# Designing a minibinder against a Paenibacillus SRPBCC domain-containing protein

The site on this SRPBCC domain-containing protein from Paenibacillus is mostly exposed β-strand, rich in long polar and charged side chains. A binder must pay for stripping water from these groups by offering well-placed partners and close packing. Here the binder is a helical minibinder of 77 residues. All structures and binding outcomes come from computational modeling, not measurement.

Target sequence: MEVGKTKSVGYQVGVRRTLPLTLEEAWEMIVSPRGINVWLGETSSYDFSVGANYYTREGISGEIRVLNERQNVRLTWKKEQWERASTLQIRTIEQLNGKCTISFHQENLPSTKDREEMKVRWEEVLEKLMQGI

Starting binder: GVDVVYDQFIEEADSQEFTPEQELEVIFDTIDKIISNPDITEEEKKEAVSTLIKNAKQVLRRPFPSPAINALLDLLQ

Predicted starting complex, target first:
Amino acid sequence: MEVGKTKSVGYQVGVRRTLPLTLEEAWEMIVSPRGINVWLGETSSYDFSVGANYYTREGISGEIRVLNERQNVRLTWKKEQWERASTLQIRTIEQLNGKCTISFHQENLPSTKDREEMKVRWEEVLEKLMQGI
Amino acid sequence: GVDVVYDQFIEEADSQEFTPEQELEVIFDTIDKIISNPDITEEEKKEAVSTLIKNAKQVLRRPFPSPAINALLDLLQ
């Protein structure tokens, strides 16, 4: 493999918000079934383990690629009509004074239109998660 | 106080899409602002800087590739 190889990551989007949550509380919002229903939707499995595949009622499919407890989860995330899966990463980031940031970053999106739609989606997810505090 | 500087960091970070490199840059700039501020007590500096270093370590430990992180890793090889 050559040094300096640049992969095409397609279009990407990032949305984050810092909330009055402990790291543990923020992490539970990502990995609990209730939280998963908010950010991923109703899914075939709520057991997130590396290598697990999932399929949601909305028709989203993917695979869990990385799970680092109280840090991040990374998964492929594909609409049925897309040629390729995107990659979604969710991070929980401990901040000063009892706050924690939840960050959604998604890459390999097929178009600028899809990017803007995903930005709105993750912003709405963060709003819903905040309402559950 | 330290809360003003830290809240400015949070506001900036939450309002922008950072690449990992930009995230690290803003973290270290914030550390420098805190360390350099004579109105911040040593105890406050210690707590805030420790938190920001943890933030930076998480960025560096991410397995999620980005073009700029990949370029840095390639330079180190």

Each mutant is compared with its parent, the best design up to that point. Substitutions are always in the binder.

## 1. E17D/S36N/R62F

Loop residue Glu17 packs against the target's Val13 and Gly14 and forms a salt bridge with its Arg115. Ser36 has no steady contact, and Arg62 lies near the like-charged target Arg91.

E17D/S36N/R62F is expected to weaken binding greatly. The model finds no reliable pose, so the responsible substitution is unclear. Simply removing the charge at position 62 does not rescue this combination.

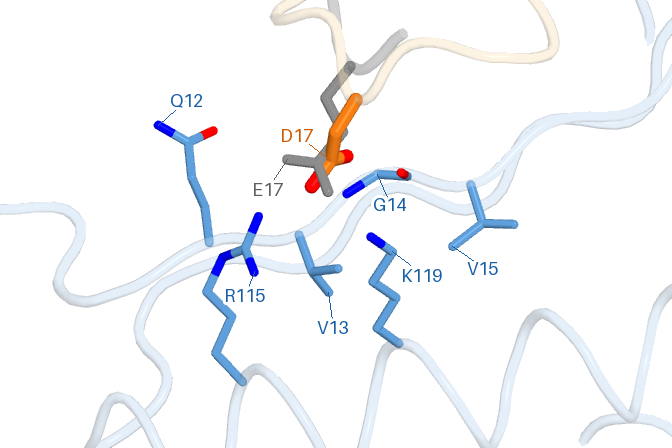
E17D on the parent's pose near target Val13, Gly14 and Arg115, with the old side chain gray, the new one orange and target residues blue. Dashes in these pictures mark polar contacts in a single prediction; only those that persist from model to model count as bonds in the text.

## 2. I10T/R62F/P65E

Ile10, in helix 1, rests on the target's Thr18 and Gln95. Arg62 neighbors target Arg91, while Pro65 makes no lasting contact.

With I10T/R62F/P65E, the binder is expected to bind far less tightly, and its placement is uncertain. The smaller, polar threonine may give up packing, although R62F, shared with mutant 1, is also a suspect.

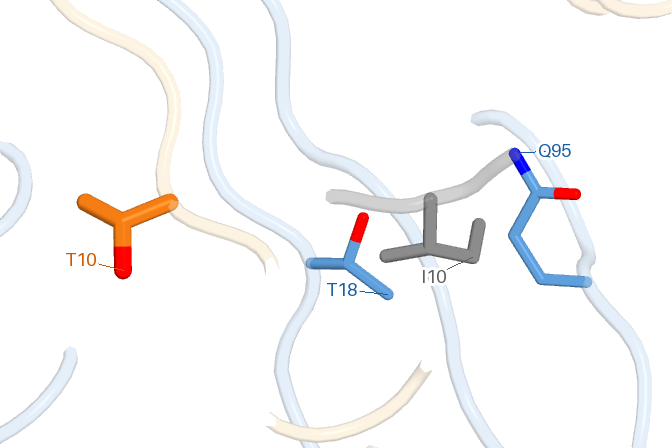
I10T on the parent's pose, with target Thr18 and Gln95.

## 3. A13V/E23D/F64Q

Ala13 grazes target Arg16, and Glu23, in helix 2, bridges to target Arg16 and Arg91. Phe64 lies against the target's Arg74, Thr87, His105 and Glu107.

With A13V/E23D/F64Q applied, binding is presumably reduced. Val13 packs on Arg16 and hydrogen-bonds to it through its backbone, but Asp23 bridges only to Arg16, and binder Asp14 loses its own bridge there. Gln64 makes only glancing contacts. The shorter acid and missing ring plausibly outweigh the gains.

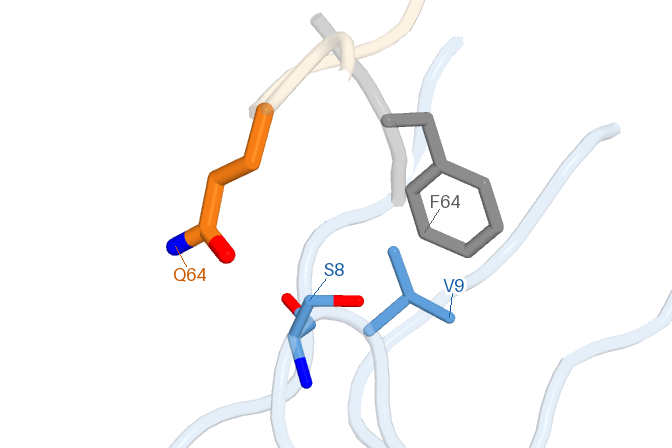
F64Q, with the old binder laid onto the new pose, near target Ser8 and Val9.

## 4. N55I/V59I/F64T

In helix 3, Asn55 hydrogen-bonds to target Gln95 and the backbone of target Glu94, while Val59 brushes target Arg91. Phe64 covers the patch around target His105.

The predicted affinity of N55I/V59I/F64T is much lower than the parent's, and no dependable pose emerges. Isoleucine cannot reproduce asparagine's side-chain hydrogen bonds, and threonine offers less surface than phenylalanine; either could contribute.

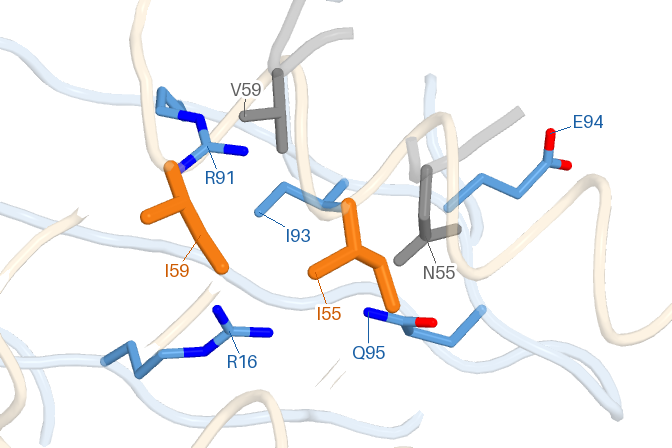
N55I and V59I on the parent's pose, with target Arg16, Arg91, Ile93, Glu94 and Gln95.

## 5. A48S/T51A/F64K

Ala48 lightly touches target Leu96, Thr51 packs against target Gln95, and Phe64 sits on the patch that includes target Arg74.

For predicted binding, A48S/T51A/F64K is very harmful. The complex cannot be modeled with confidence. Lysine would bring positive charge toward Arg74, and alanine would thin the packing on Gln95, but neither effect is isolated.

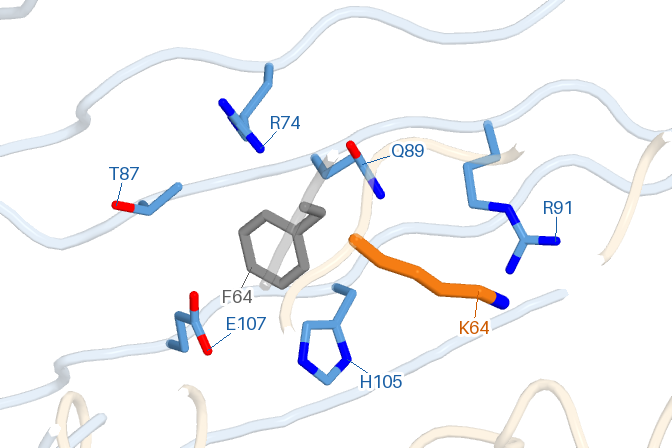
F64K on the parent's pose, with target Arg74, Thr87, His105 and Glu107.

## 6. P63F

Pro63, at the end of helix 3, packs on target Arg74 and hydrogen-bonds to it through its backbone.

Modeled engagement of the target by P63F wanes sharply, leaving no trustworthy pose. In this parent, with Arg62 next door, a large ring apparently cannot make up for what proline provides.

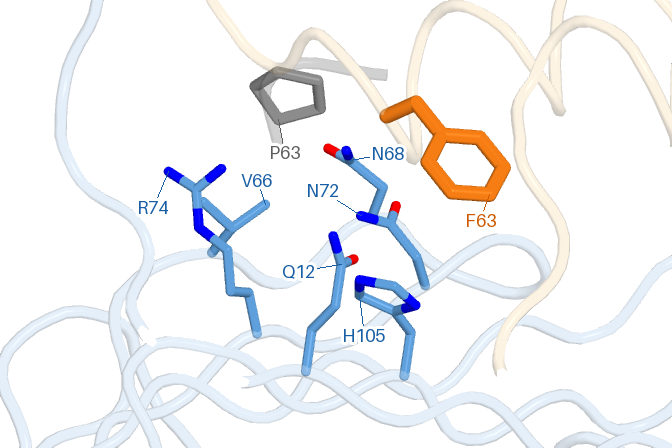
P63F on the parent's pose, with target Asn72, Arg74 and His105.

## 7. Q16G

Gln16, in the loop after helix 1, has no steady contact with the target.

Q16G is expected to weaken binding severely, and the binder has no well-defined placement. Contacts do not explain this. Glycine may loosen the loop that positions its neighbor Glu17.

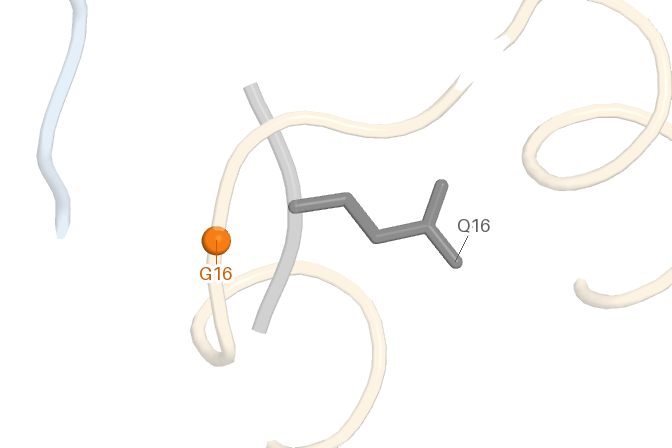
Q16G, with no target residue close enough to be drawn.

## 8. F9Y/E17S/L75I

Phe9 skims target Gln95, Glu17 pairs with target Arg115, and Leu75, in helix 4, has no regular partner on the target.

With F9Y/E17S/L75I, the binder is expected to bind about as tightly, and the parent stays. Ser17 trades the salt bridge for a hydrogen bond to the backbone of target Gly14, binder Ala13 gains packing on target Arg16, and Tyr9 remains peripheral. The Arg115 bridge thus seems replaceable.

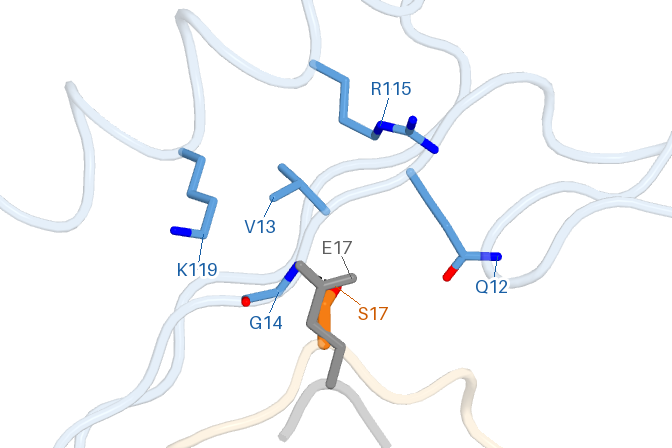
E17S with target Val13, Gly14 and Arg115.

## 9. Y6L/V59I/Q77R

Tyr6 hydrogen-bonds to target Gln95 and packs on target Leu96. Val59 just reaches target Arg91, and the terminal Gln77 holds no contact.

With Y6L/V59I/Q77R applied, binding is presumably much reduced, with no credible pose. Losing tyrosine's hydroxyl and ring is a likely cause, though V59I also appears in mutant 4.

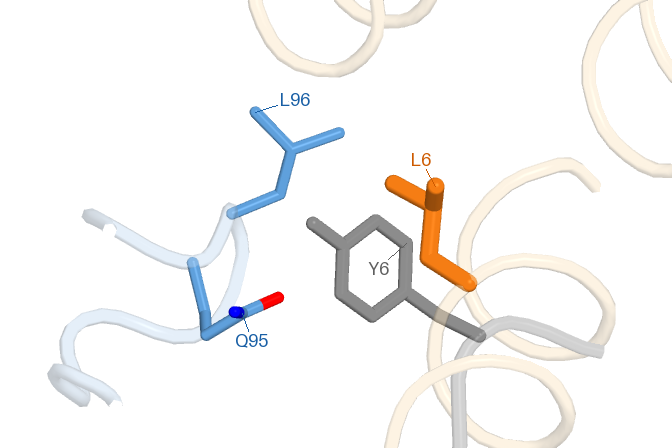
Y6L with target Gln95 and Leu96.

## 10. R62D/N70D/L76Q

Arg62 sits close to the positive target Arg91. Asn70 and Leu76, both in helix 4, lack steady contacts.

The predicted affinity of R62D/N70D/L76Q is higher, and this mutant becomes the parent. Asp62 forms a salt bridge with target Arg74 and hydrogen-bonds to target Asn68 and Asn72. Asp70 only grazes target Lys7, and Gln76 stays uninvolved. Binder Asp14 loses its bridge to target Arg16, and Pro63 its packing on Arg74.

Charge reversal probably drives the gain, though it is not tested alone. Unlike phenylalanine, aspartate both removes the repulsion and supplies a partner for this basic, polar patch.

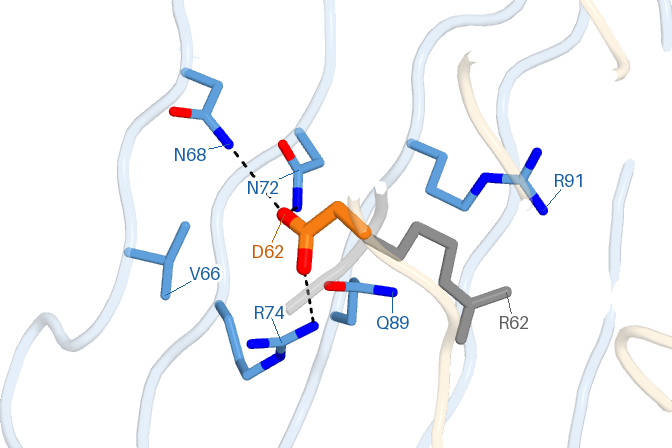
R62D with target Asn68, Asn72, Arg74 and Arg91.

## 11. R61H/F64E/P65R

In the new parent, Arg61 hydrogen-bonds to target Gln71, Phe64 packs on target His105, and Pro65 on target Glu107.

For predicted binding, R61H/F64E/P65R is essentially inconsequential, and it is not kept. His61 and Arg65 hold no contacts, Glu64 brushes target Arg74 and Gln89, and Asp62 loses its bridge to Arg74. Phe64 appears dispensable here, perhaps because an acid suits the basic surroundings.

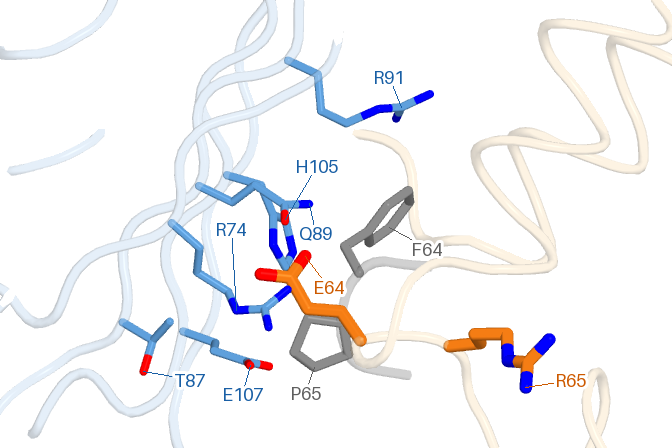
F64E and P65R with target Arg74, Gln89, His105 and Glu107.

## 12. P63F

Pro63 now makes only slight contact with target Arg74.

Modeled engagement by P63F intensifies, and this mutant becomes the parent. The pose shifts, with Phe63 packing on target Arg91 and His105. Binder Asp14 regains its bridge to target Arg16, and Glu17 moves against target Lys119, near the like-charged Glu116. Hydrogen bonds from Gln58 to target Arg91 and from Asp62 to target Asn68 disappear.

The same substitution is strongly unfavorable in mutant 6, so the difference lies in R62D/N70D/L76Q. Plausibly, with Asp62 anchoring this end, proline's contact is expendable and the ring can settle against the flat arginine and histidine side chains.

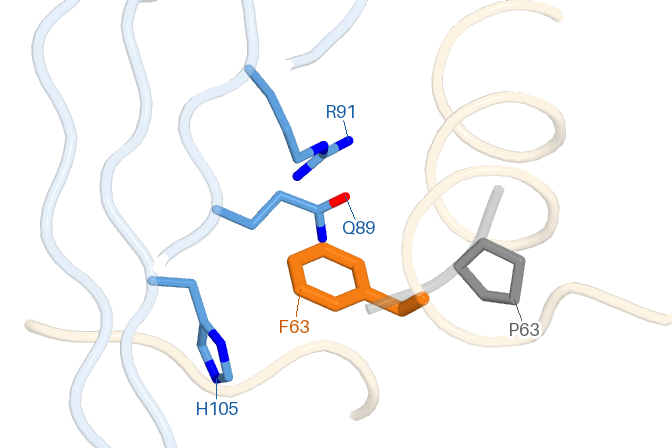
P63F with target Gln89, Arg91 and His105.

## 13. Q58V

Gln58, in helix 3, packs on target Gln71 and hydrogen-bonds to the backbone of target Thr92.

Q58V is expected to weaken binding greatly. Val58 barely reaches target Arg91 and Ile93, and Asp62 loses its hydrogen bond to Gln71. The position seems to need glutamine's length and amide to reach the strand backbone.

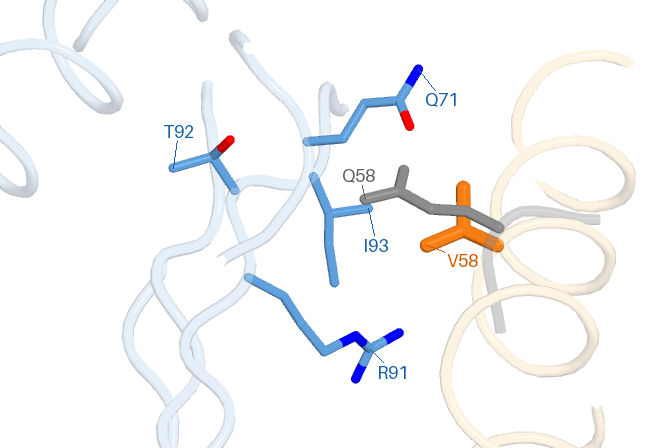
Q58V with target Gln71, Arg91, Thr92 and Ile93.

## 14. P20H/A48L/T51D

Pro20, at the start of helix 2, lightly touches target Gln12 and His105. Ala48 grazes target Leu96, and Thr51 rests on target Gln95.

With P20H/A48L/T51D, the binder is expected to bind far less tightly, and no convincing pose is found. Added bulk or a partly buried aspartate could be responsible, but the causes cannot be separated.

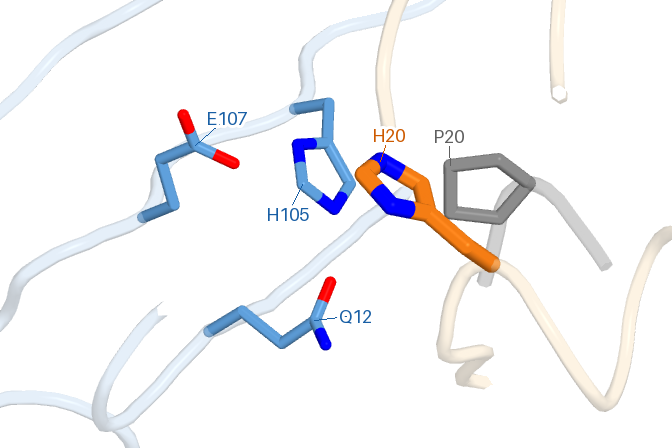
P20H with target Gln12, His105 and Glu107.

## 15. D3E/Q58G/F63N

Asp3 hydrogen-bonds to target Asn97, Gln58 holds the backbone of target Thr92, and Phe63 lies on target Arg91 and His105.

With D3E/Q58G/F63N applied, binding is presumably much reduced. Glu3 keeps its bond, but Gly58 only skims Arg91, and Asn63 exchanges ring packing for a hydrogen bond to target Gln89. Binder Phe18 loses its packing and backbone hydrogen bond with target Gly14. Given mutant 13, losing Gln58 may alone be enough.

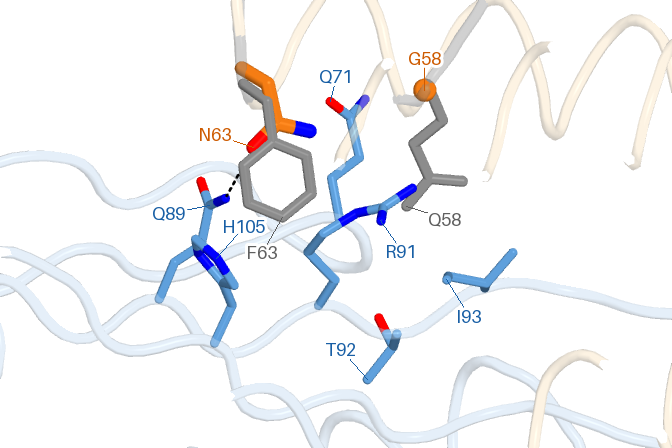
F63N and Q58G with target Gln89, Arg91, Thr92 and His105.

## 16. A48L/R61M/F63W

Ala48 brushes target Leu96, Arg61 brushes target Gln71 and Arg74, and Phe63 packs on target Arg91 and His105.

The predicted affinity of A48L/R61M/F63W is much lower. Leu48 and Met61 remain marginal, while Trp63 packs on target Gln89 and His105, leaving Arg91. Despite new packing elsewhere, binder Phe18 loses His105 and its backbone bond to target Gly14. The larger ring may displace that loop, though A48L also occurs in mutant 14.

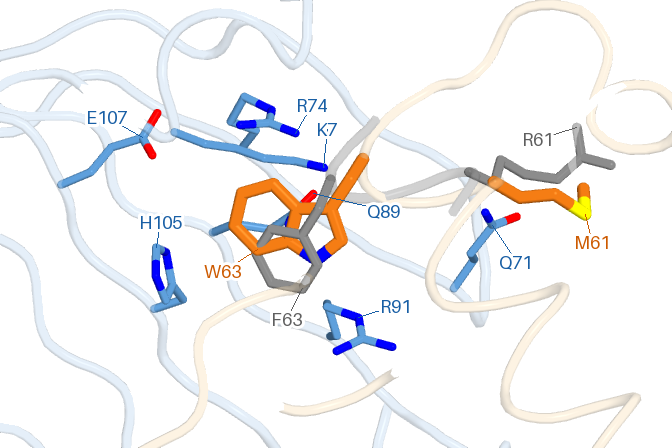
F63W and R61M with target Gln71, Gln89, Arg91 and His105.

## The best design

Mutant 12, carrying R62D/P63F/N70D/L76Q, is the best overall. It is predicted to bind far better than the starting design, with a confidently modeled interface.

Final sequence: GVDVVYDQFIEEADSQEFTPEQELEVIFDTIDKIISNPDITEEEKKEAVSTLIKNAKQVLRDFFPSPAIDALLDLQQ

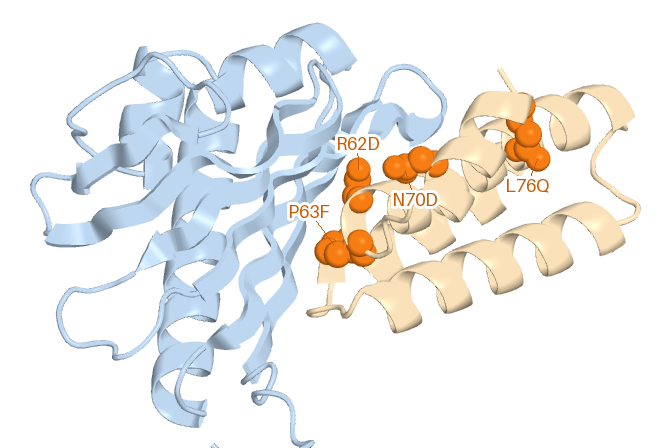
The final complex, with the target pale blue, the binder pale orange and the side chains that differ from the start as orange spheres.

## What this target wants from a binder

The predictions favor acids facing the target's arginines: binder Asp14 and Glu23 at Arg16, and Glu23 and Asp62 at Arg91. Asp62 also hydrogen-bonds to target Gln71 and Asn72. With that aspartate present, they favor phenylalanine at 63 against target Arg91 and His105, and at 58 a long amide that reaches the backbone of target Thr92.

Binder Phe18 packs along target Gly14 to Arg16 and bonds to the Gly14 backbone. Tyr6, Ile10, Thr51 and Asn55 surround target Gln95 with packing and hydrogen bonds. These look worth preserving, although none is tested singly. Positions 17 and 64 tolerate change in some combinations.

The models argue against a short side chain at 58, glycine at 16, and Phe63 in the Arg62 background. Less directly, they disfavor arginine or phenylalanine at 62 and asparagine or tryptophan at 63. A substitution rejected in one parent can be worth retesting once its neighbors change.